Side-chain changes in a minibinder directed at HlyU

The binder covered a largely hydrophobic surface of the alphaproteobacterial transcriptional activator HlyU, formed by helices from the N-terminal and C-terminal parts of its chain. All structures were predicted, and every binding outcome was inferred from them without measurement.

Target: MKTRNPDPSFAAEAACTLLRALASPHRLMMMCALLDRDRSVGELAETLGMRIANVSQHLTLLRKDGLVTARRDGQTVWYAIASPAARELLAALHGIYCTPAAGDVPSSNTRQAPSSDKRPPR

Starting binder: SEEKEKEQLEELVVIYQLLRSGHRKARKRGLKKQVKILERFMKAFKRFLYKTFPPRMVEEMAKEVSGEEAKRFEEVFRRLQ

Computed backbone of the complex, before any changes:
């Protein structure tokens, strides 16, 4: 018996792939850096303080697992998150760990976002 | 081989503990969207761990992996702010 049938929105194989990918601080950092925009190998290396060869090796692994994709634009290769599941998880983690709690607000005196800190449910 | 299997499991459990810690933080802060997302992934990850490794080993490793190891991964997110 029996593996349970996976949820339609999230397969067991995808969970395994993503779990293994996130089990490296370097790969976690790289994936998080791709949340807001596509980046080249050089940008990832510079932003994260990693050697280019190390970044390239990690990108190869992530691409093989379907977590990132590459596109060539001129002489530059741009990488992007290719997995909607990875993007969803990483965005949630980023929102939890990188967004300060209300008591840790660094600069709230200049601007007030009407819906960002007291959003109604739904 | 059992020792190698435990090492692989330890790495995976560290990430699972990061999700559990994040889930607690999100619930405390009322971040309902993030709570629902983490619950889906935690359910899928837990199922994968128990399907892949002996359940007793998973339970023992979850007790042994401290929140301190998960904090190293939490620092990744702080550096990316």
């Amino acid at each position: 018996m029996k593996t349970r049938n996976p949820d339609p929105s999230f397969a067991a194989e995808a969970a395994c792939t993503l779990l293994r990918a996130l089990a490296s601080p370097h790969r976690l950092m790289m994936m998080c850096a791709l949340l807001d925009r596509d980046r080249s190998v050089g940008e990832l290396a510079e932003t994260l303080g990693m050697r280019i060869a190390n970044v390239s090796q990690h990108l190869t692994l992530l691409r093989k697992d379907g977590l990132v994709t590459a596109r060539r634009d001129g002489q530059t290769v741009w990488y992007a998150i290719a997995s909607p599941a990875a993007r969803e998880l990483l965005a949630a983690l980023h929102g939890i760990y990188c967004t300060p709690a209300a008591g840790d607000v660094p600069s709230s005196n200049t601007r007030q976002a009407p819906s960002s800190d007291k959003r109604p449910p739904r | 081989s059992e020792e190698k299997e435990k090492e692989q499991l330890e790495e995976l459990v560290v990430i699972y503990q990061l999700l559990r810690s994040g889930h607690r933080k999100a619930r405390k802060r009322g971040l309902k969207k993030q709570v629902k997302i983490l619950e889906r992934f935690m359910k899928a990850f837990k199922r994968f761990l128990y399907k892949t490794f002996p359940p007793r080993m998973v339970e023992e490793m979850a007790k042994e992996v401290s929140g301190e190891e998960a904090k190293r991964f939490e620092e990744v997110f702080r550096r990316l702010q």

Binder helix 1 ran from target Arg20 to Tyr97, helix 2 covered target Leu19 and Leu89, and helix 4 lay against target Met29 and Cys98. Each mutant was compared with its parent, the best design so far, and only improvements were carried forward.

Leu12→Val/Ala26→Trp/Phe48→Tyr was predicted to be severely damaging. Leu12 and Phe48 had flanked target Leu19, and Ala26 had sat against target Ile96. The mutant could not be placed reliably, so crowding by tryptophan was only one possible cause.

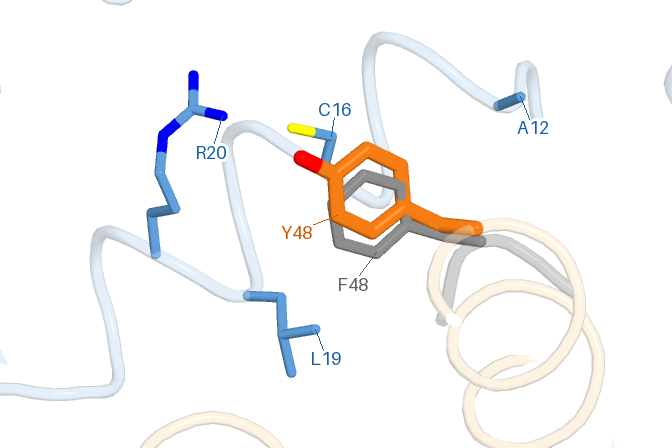
Phe48→Tyr, overlaid on the parent near target Cys16 and Leu19, with the old side chain gray, the new one orange and target residues blue. The close-ups each come from a single predicted structure, whose polar contacts are dashed; the description keeps to bonds found in a majority of the models.

With Glu11→Val/Phe41→Ile/Val76→Trp, predicted affinity fell steeply. No dependable binding mode emerged. Phe41 had covered target Phe10, Leu18, Ala85 and Leu89, and Val76 had met target Pro25, Leu28 and Met29, so either size change may have spoiled a hydrophobic fit.

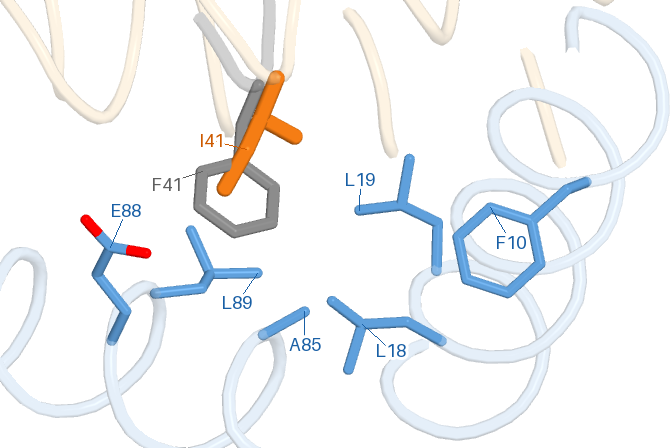
Phe41→Ile beside target Phe10, Leu18 and Leu89.

Ala26→Val/Ala44→Ile was predicted to destabilize the complex greatly. The alanines had faced target Ile96 and Phe10, respectively. β-Branched residues suit helices less well than alanine, but the mutant's placement was too uncertain to establish a cause.

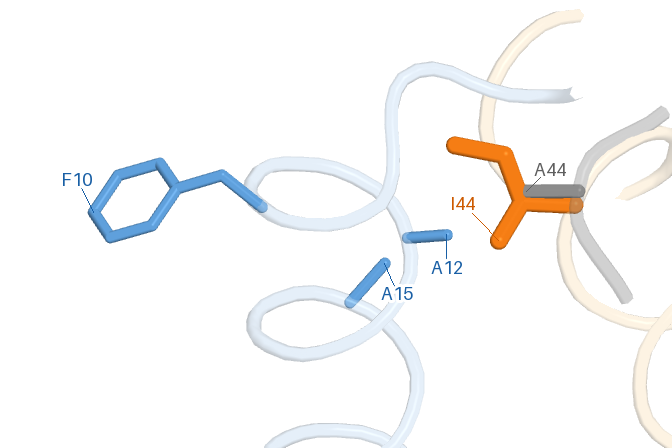
Ala44→Ile near target Phe10, Ala12 and Ala15.

Leu38→Phe/Phe45→Tyr/Phe77→Leu was predicted to be strongly deleterious. In helix 2, Phe38 reached more of the target, but Tyr45 kept only target Leu19. In helix 4, Leu77 lost target Cys32, Leu93 and His94. These losses probably outweighed the gain.

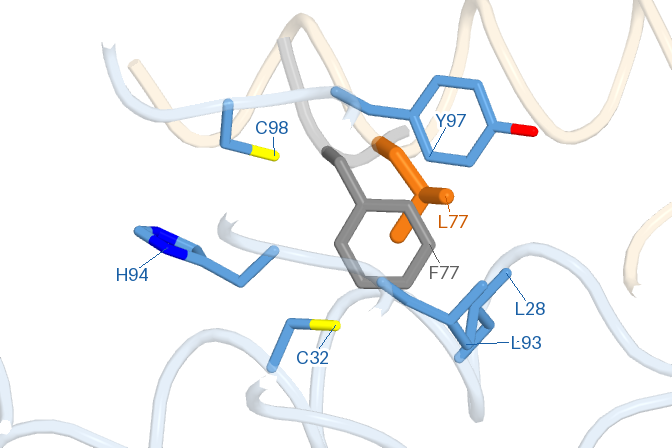
Phe77→Leu among target Cys32, Leu93, His94 and Tyr97.

Leu12→His/Gly22→Pro/Lys43→Arg lowered predicted affinity. His12 hydrogen-bonded to target Arg20, but the binder shifted, and its residues 18 and 22 lost their backbone hydrogen bonds to target Tyr97. Proline may have distorted helix 1. Position 43 had no stable partner in either design.

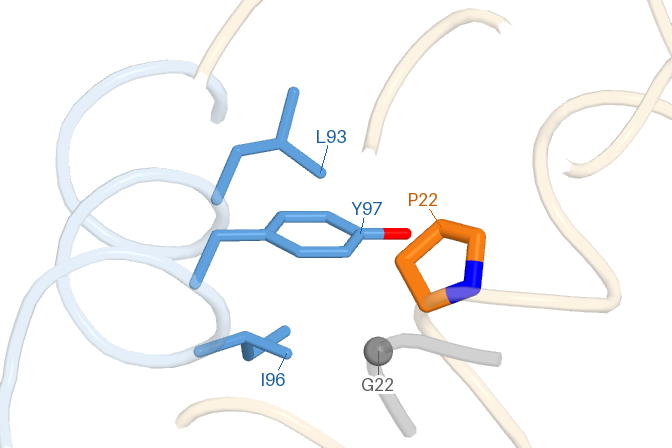
Gly22→Pro near target Leu93, Ile96 and Tyr97.

For Leu12→His/Ala44→Leu/Phe77→Tyr, the predicted loss of affinity was large. His12 gave up target Leu19, Leu44 only grazed the surface, and Tyr77 lost target Cys32, His94 and Cys98. The added hydroxyl may have fitted poorly in this mostly nonpolar pocket.

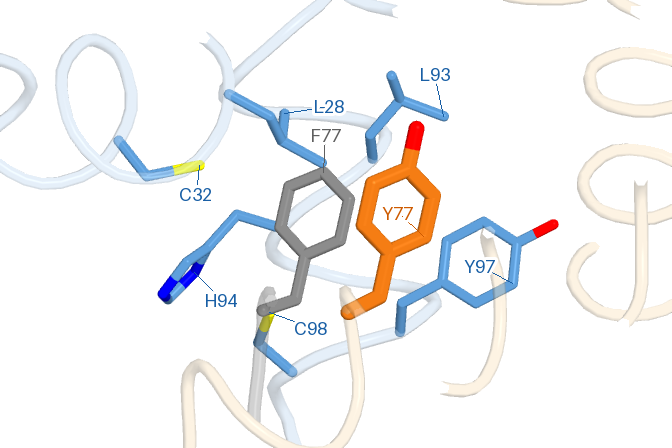
Phe77→Tyr among target Leu28, Cys32, Leu93 and Tyr97.

With Ile15→Gln/Phe45→Val, predicted affinity rose. Gln15 in helix 1 stayed against target Leu19 and Ala23, leaving Leu22 but adding a hydrogen bond to the Leu19 backbone. The smaller Val45 touched target Cys16 and Leu19, while Phe48 newly reached target Ala12 and Glu13. The new bond, a reseating of helix 2 or both could explain the gain. This mutant became the parent.

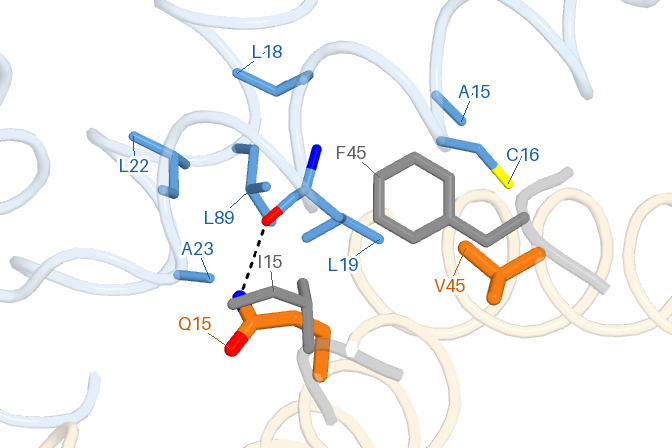
Ile15→Gln/Phe45→Val around target Cys16, Leu19 and Ala23.

Lys6→Arg/Leu18→Phe/Ser21→Pro was predicted to be damaging. Arg6 did not engage the target, and Phe18 gained target Leu93, but Phe77 lost target His94. Position 21 only brushed target Tyr97 in both designs, so any cost of proline probably arose within helix 1.

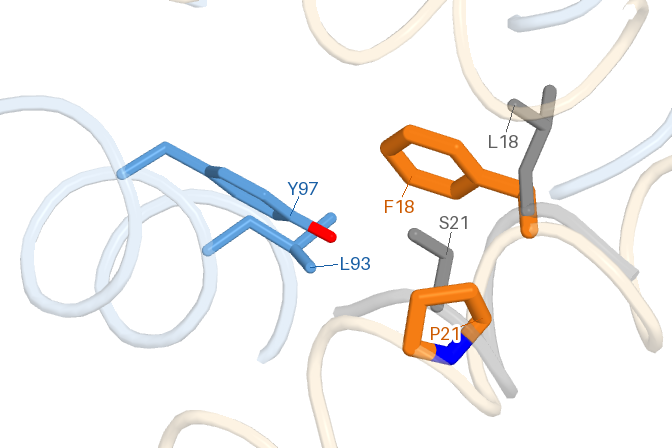
Leu18→Phe/Ser21→Pro beside target Leu93 and Tyr97.

Ser21→Pro/Ile37→Thr/Met61→Glu reduced predicted affinity. Thr37 kept target Glu88 and Ala92, and position 61 in helix 3 lay outside the interface. Apart from Arg29 losing target Ala101, the contacts explained little, leaving the helical proline a suspect again.

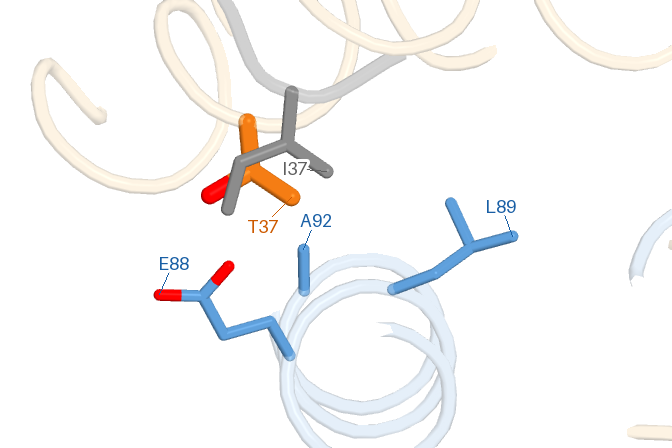
Ile37→Thr beside target Glu88, Leu89 and Ala92.

Glu11→Asn/Leu80→Gln/Gln81→Leu was predicted to be highly deleterious. Asn11 lost target Ala23, while Leu81 retained target Cys98. Leu80 had rested on target Met29 and Cys32, whereas glutamine scarcely reached Met29, suggesting that this patch preferred a nonpolar partner.

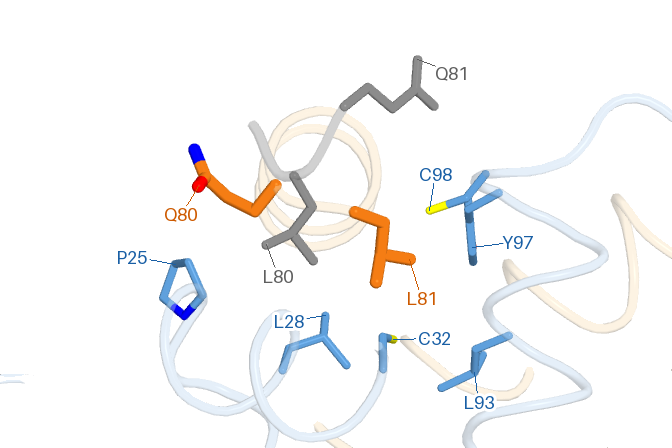
Leu80→Gln/Gln81→Leu near target Cys32 and Cys98, with the parent overlaid on the mutant.

Ile37→Thr/Arg47→Ile was predicted to be neutral. Thr37 kept its neighbors and hydrogen-bonded to target Glu88, while position 47 exchanged target Pro8 for Ala12. These helix 2 positions appeared permissive, but neither change was retained.

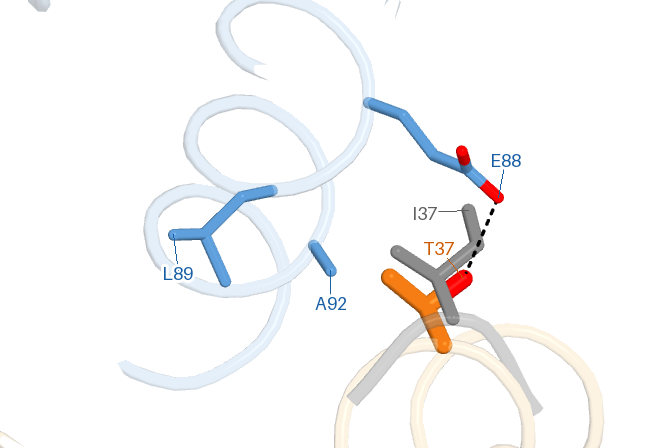
Ile37→Thr with target Glu88, Leu89 and Ala92.

Gly22→Ala/Leu31→Met/Gln34→Asn was predicted to stabilize the complex. Ala22 preserved the backbone hydrogen bond to target Tyr97 and added packing against that residue. Met31, in a loop, touched target Gly95 as well as Ile96, and Asn34 kept target Ala92 and Ile96, although Leu38 lost target Leu93. The added packing and alanine's helix preference may both have helped. All three changes passed into the new parent.

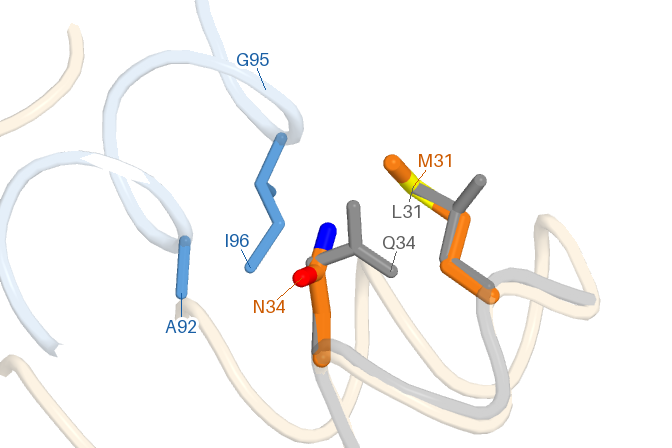
Leu31→Met/Gln34→Asn near target Ala92, Gly95 and Ile96.

Arg24→Phe/Ala44→Leu left predicted affinity about the same. Position 24 stayed clear of the interface. Leu44 extended from target Ala12 to Ala11 and Ala15, but the broader contact brought no evident benefit.

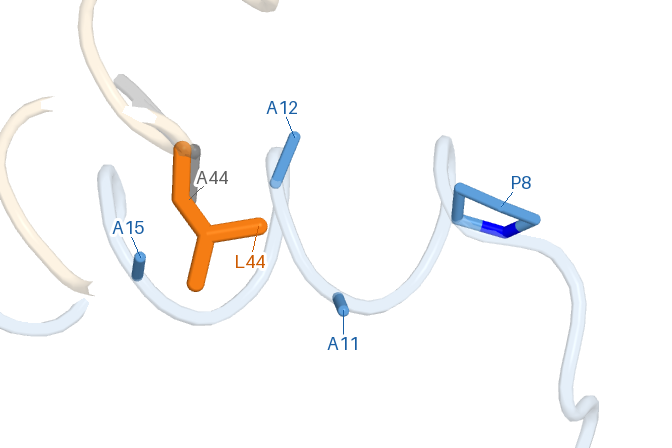
Ala44→Leu against target Ala11, Ala12 and Ala15.

Leu12→His/Ile37→Thr/Lys43→Ala was predicted to be deleterious. His12 kept target Cys16 but lost Arg20, which formed a salt bridge with binder Glu11. Because Thr37 kept its partners and position 43 had none, the more polar histidine was the likeliest cause.

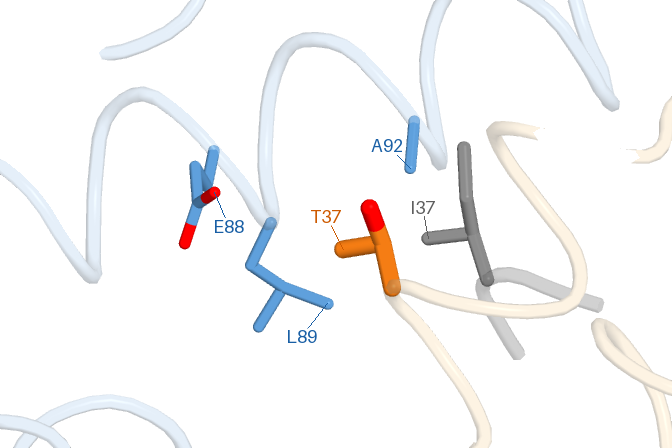
Ile37→Thr facing target Glu88, Leu89 and Ala92.

After Leu12→His/Arg29→Lys, predicted affinity fell. Lys29 preserved arginine's hydrogen bonds to the backbone of target Ile96 and Thr99. His12 again lost target Arg20, while Gln15 lost target Ala23 and Val45 lost target Leu19. This pointed toward histidine without isolating it.

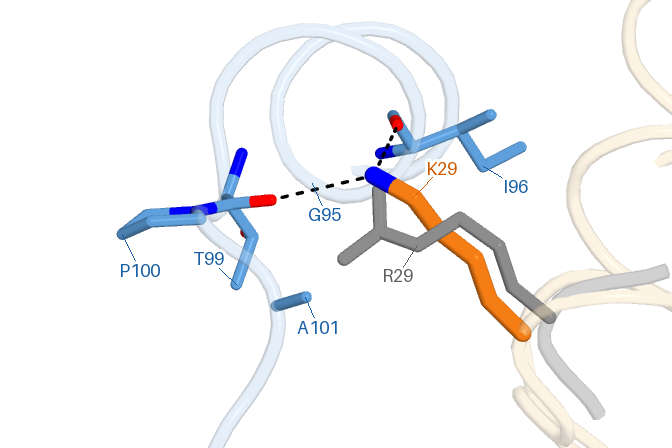
Arg29→Lys near target Ile96 and Thr99.

Lys25→Ser/Phe77→Ser was predicted to destabilize the complex severely. Lys25 had lain along target Ile96 and Tyr97, but serine hardly reached Ile96. Ser77 hydrogen-bonded to the target Tyr97 backbone, apparently a poor exchange for the ring's extensive nonpolar contacts.

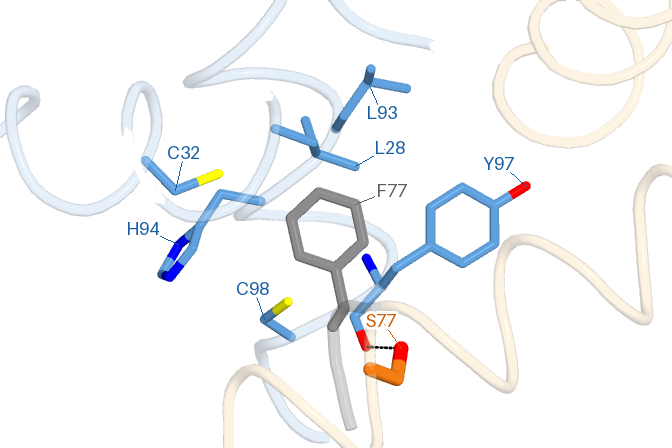
Phe77→Ser among target Cys32, Leu93, Tyr97 and Cys98.

Ala44→Leu/Phe48→Gln was predicted to be tolerated, with no net gain. Leu44 again spanned the target alanines, and Gln48 kept target Cys16 but lost Glu13. New polar contacts from binder Glu11 and Gln15 may have offset packing lost elsewhere.

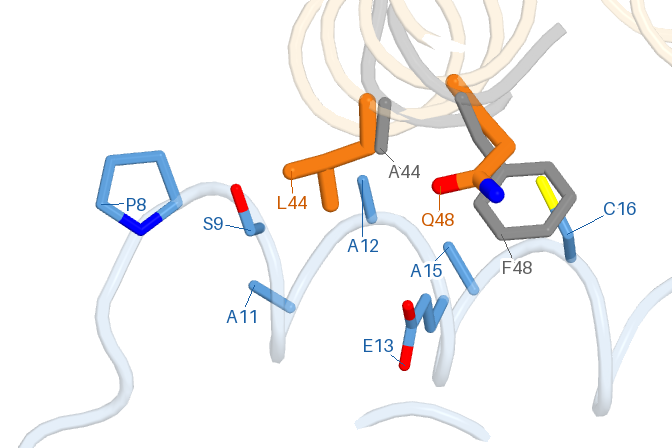
Ala44→Leu/Phe48→Gln along target Ala12, Glu13, Ala15 and Cys16.

Ser21→Gly/Ala22→Leu/Leu80→Arg lowered predicted affinity sharply. Leu22 touched more of the target but lost the backbone hydrogen bond to target Tyr97. The charged Arg80 left target Cys32 and only skimmed Met29. Either loss could have mattered, and glycine may also have loosened helix 1.

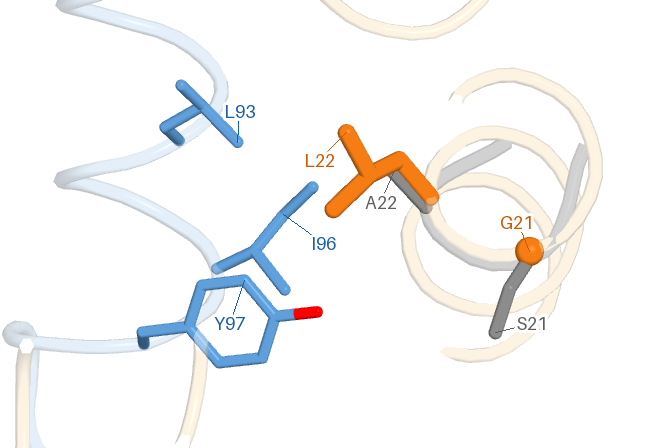
Ser21→Gly/Ala22→Leu near target Leu93, Ile96 and Tyr97, with the parent overlaid on the mutant.

The best design carried Ile15→Gln/Gly22→Ala/Leu31→Met/Gln34→Asn/Phe45→Val. Its predicted affinity exceeded that of the starting binder, and its interface was modelled with confidence.

Final binder: SEEKEKEQLEELVVQYQLLRSAHRKARKRGMKKNVKILERFMKAVKRFLYKTFPPRMVEEMAKEVSGEEAKRFEEVFRRLQ

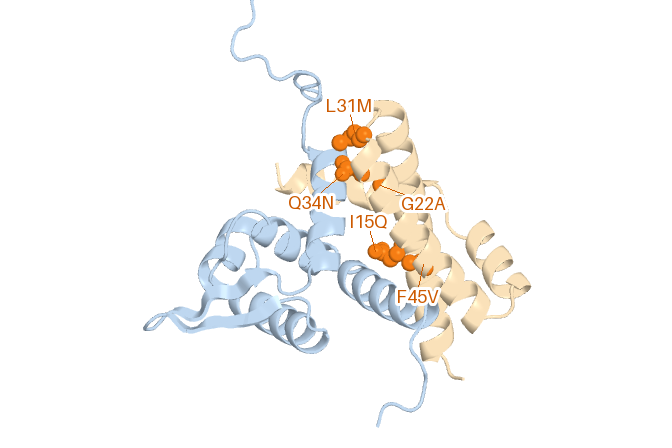
The final complex, with HlyU pale blue, the binder pale orange and side chains that differ from the start as orange spheres.

Overall, the predictions favored hydrophobic anchors: Phe77 among target Cys32, Leu93 and Tyr97, Val76 and Leu80 beside target Met29, Phe41 over target Leu18 and Leu89, and Leu12 against target Cys16 and Arg20. Around target Ile96 and Tyr97, they favored small residues at binder positions 22 and 26, flanked by long side chains at 25, 29 and 31. Near target Leu19, they preferred a hydrogen-bonding glutamine at 15 paired with a compact valine at 45. Binder positions 37, 44, 47 and 48 accepted some variation. The predictions disfavored mutants with proline in helix 1, histidine at 12, polar or charged residues at 80, or any tested replacement of Phe77. Because every mutant combined changes, these preferences for individual positions remained inferences.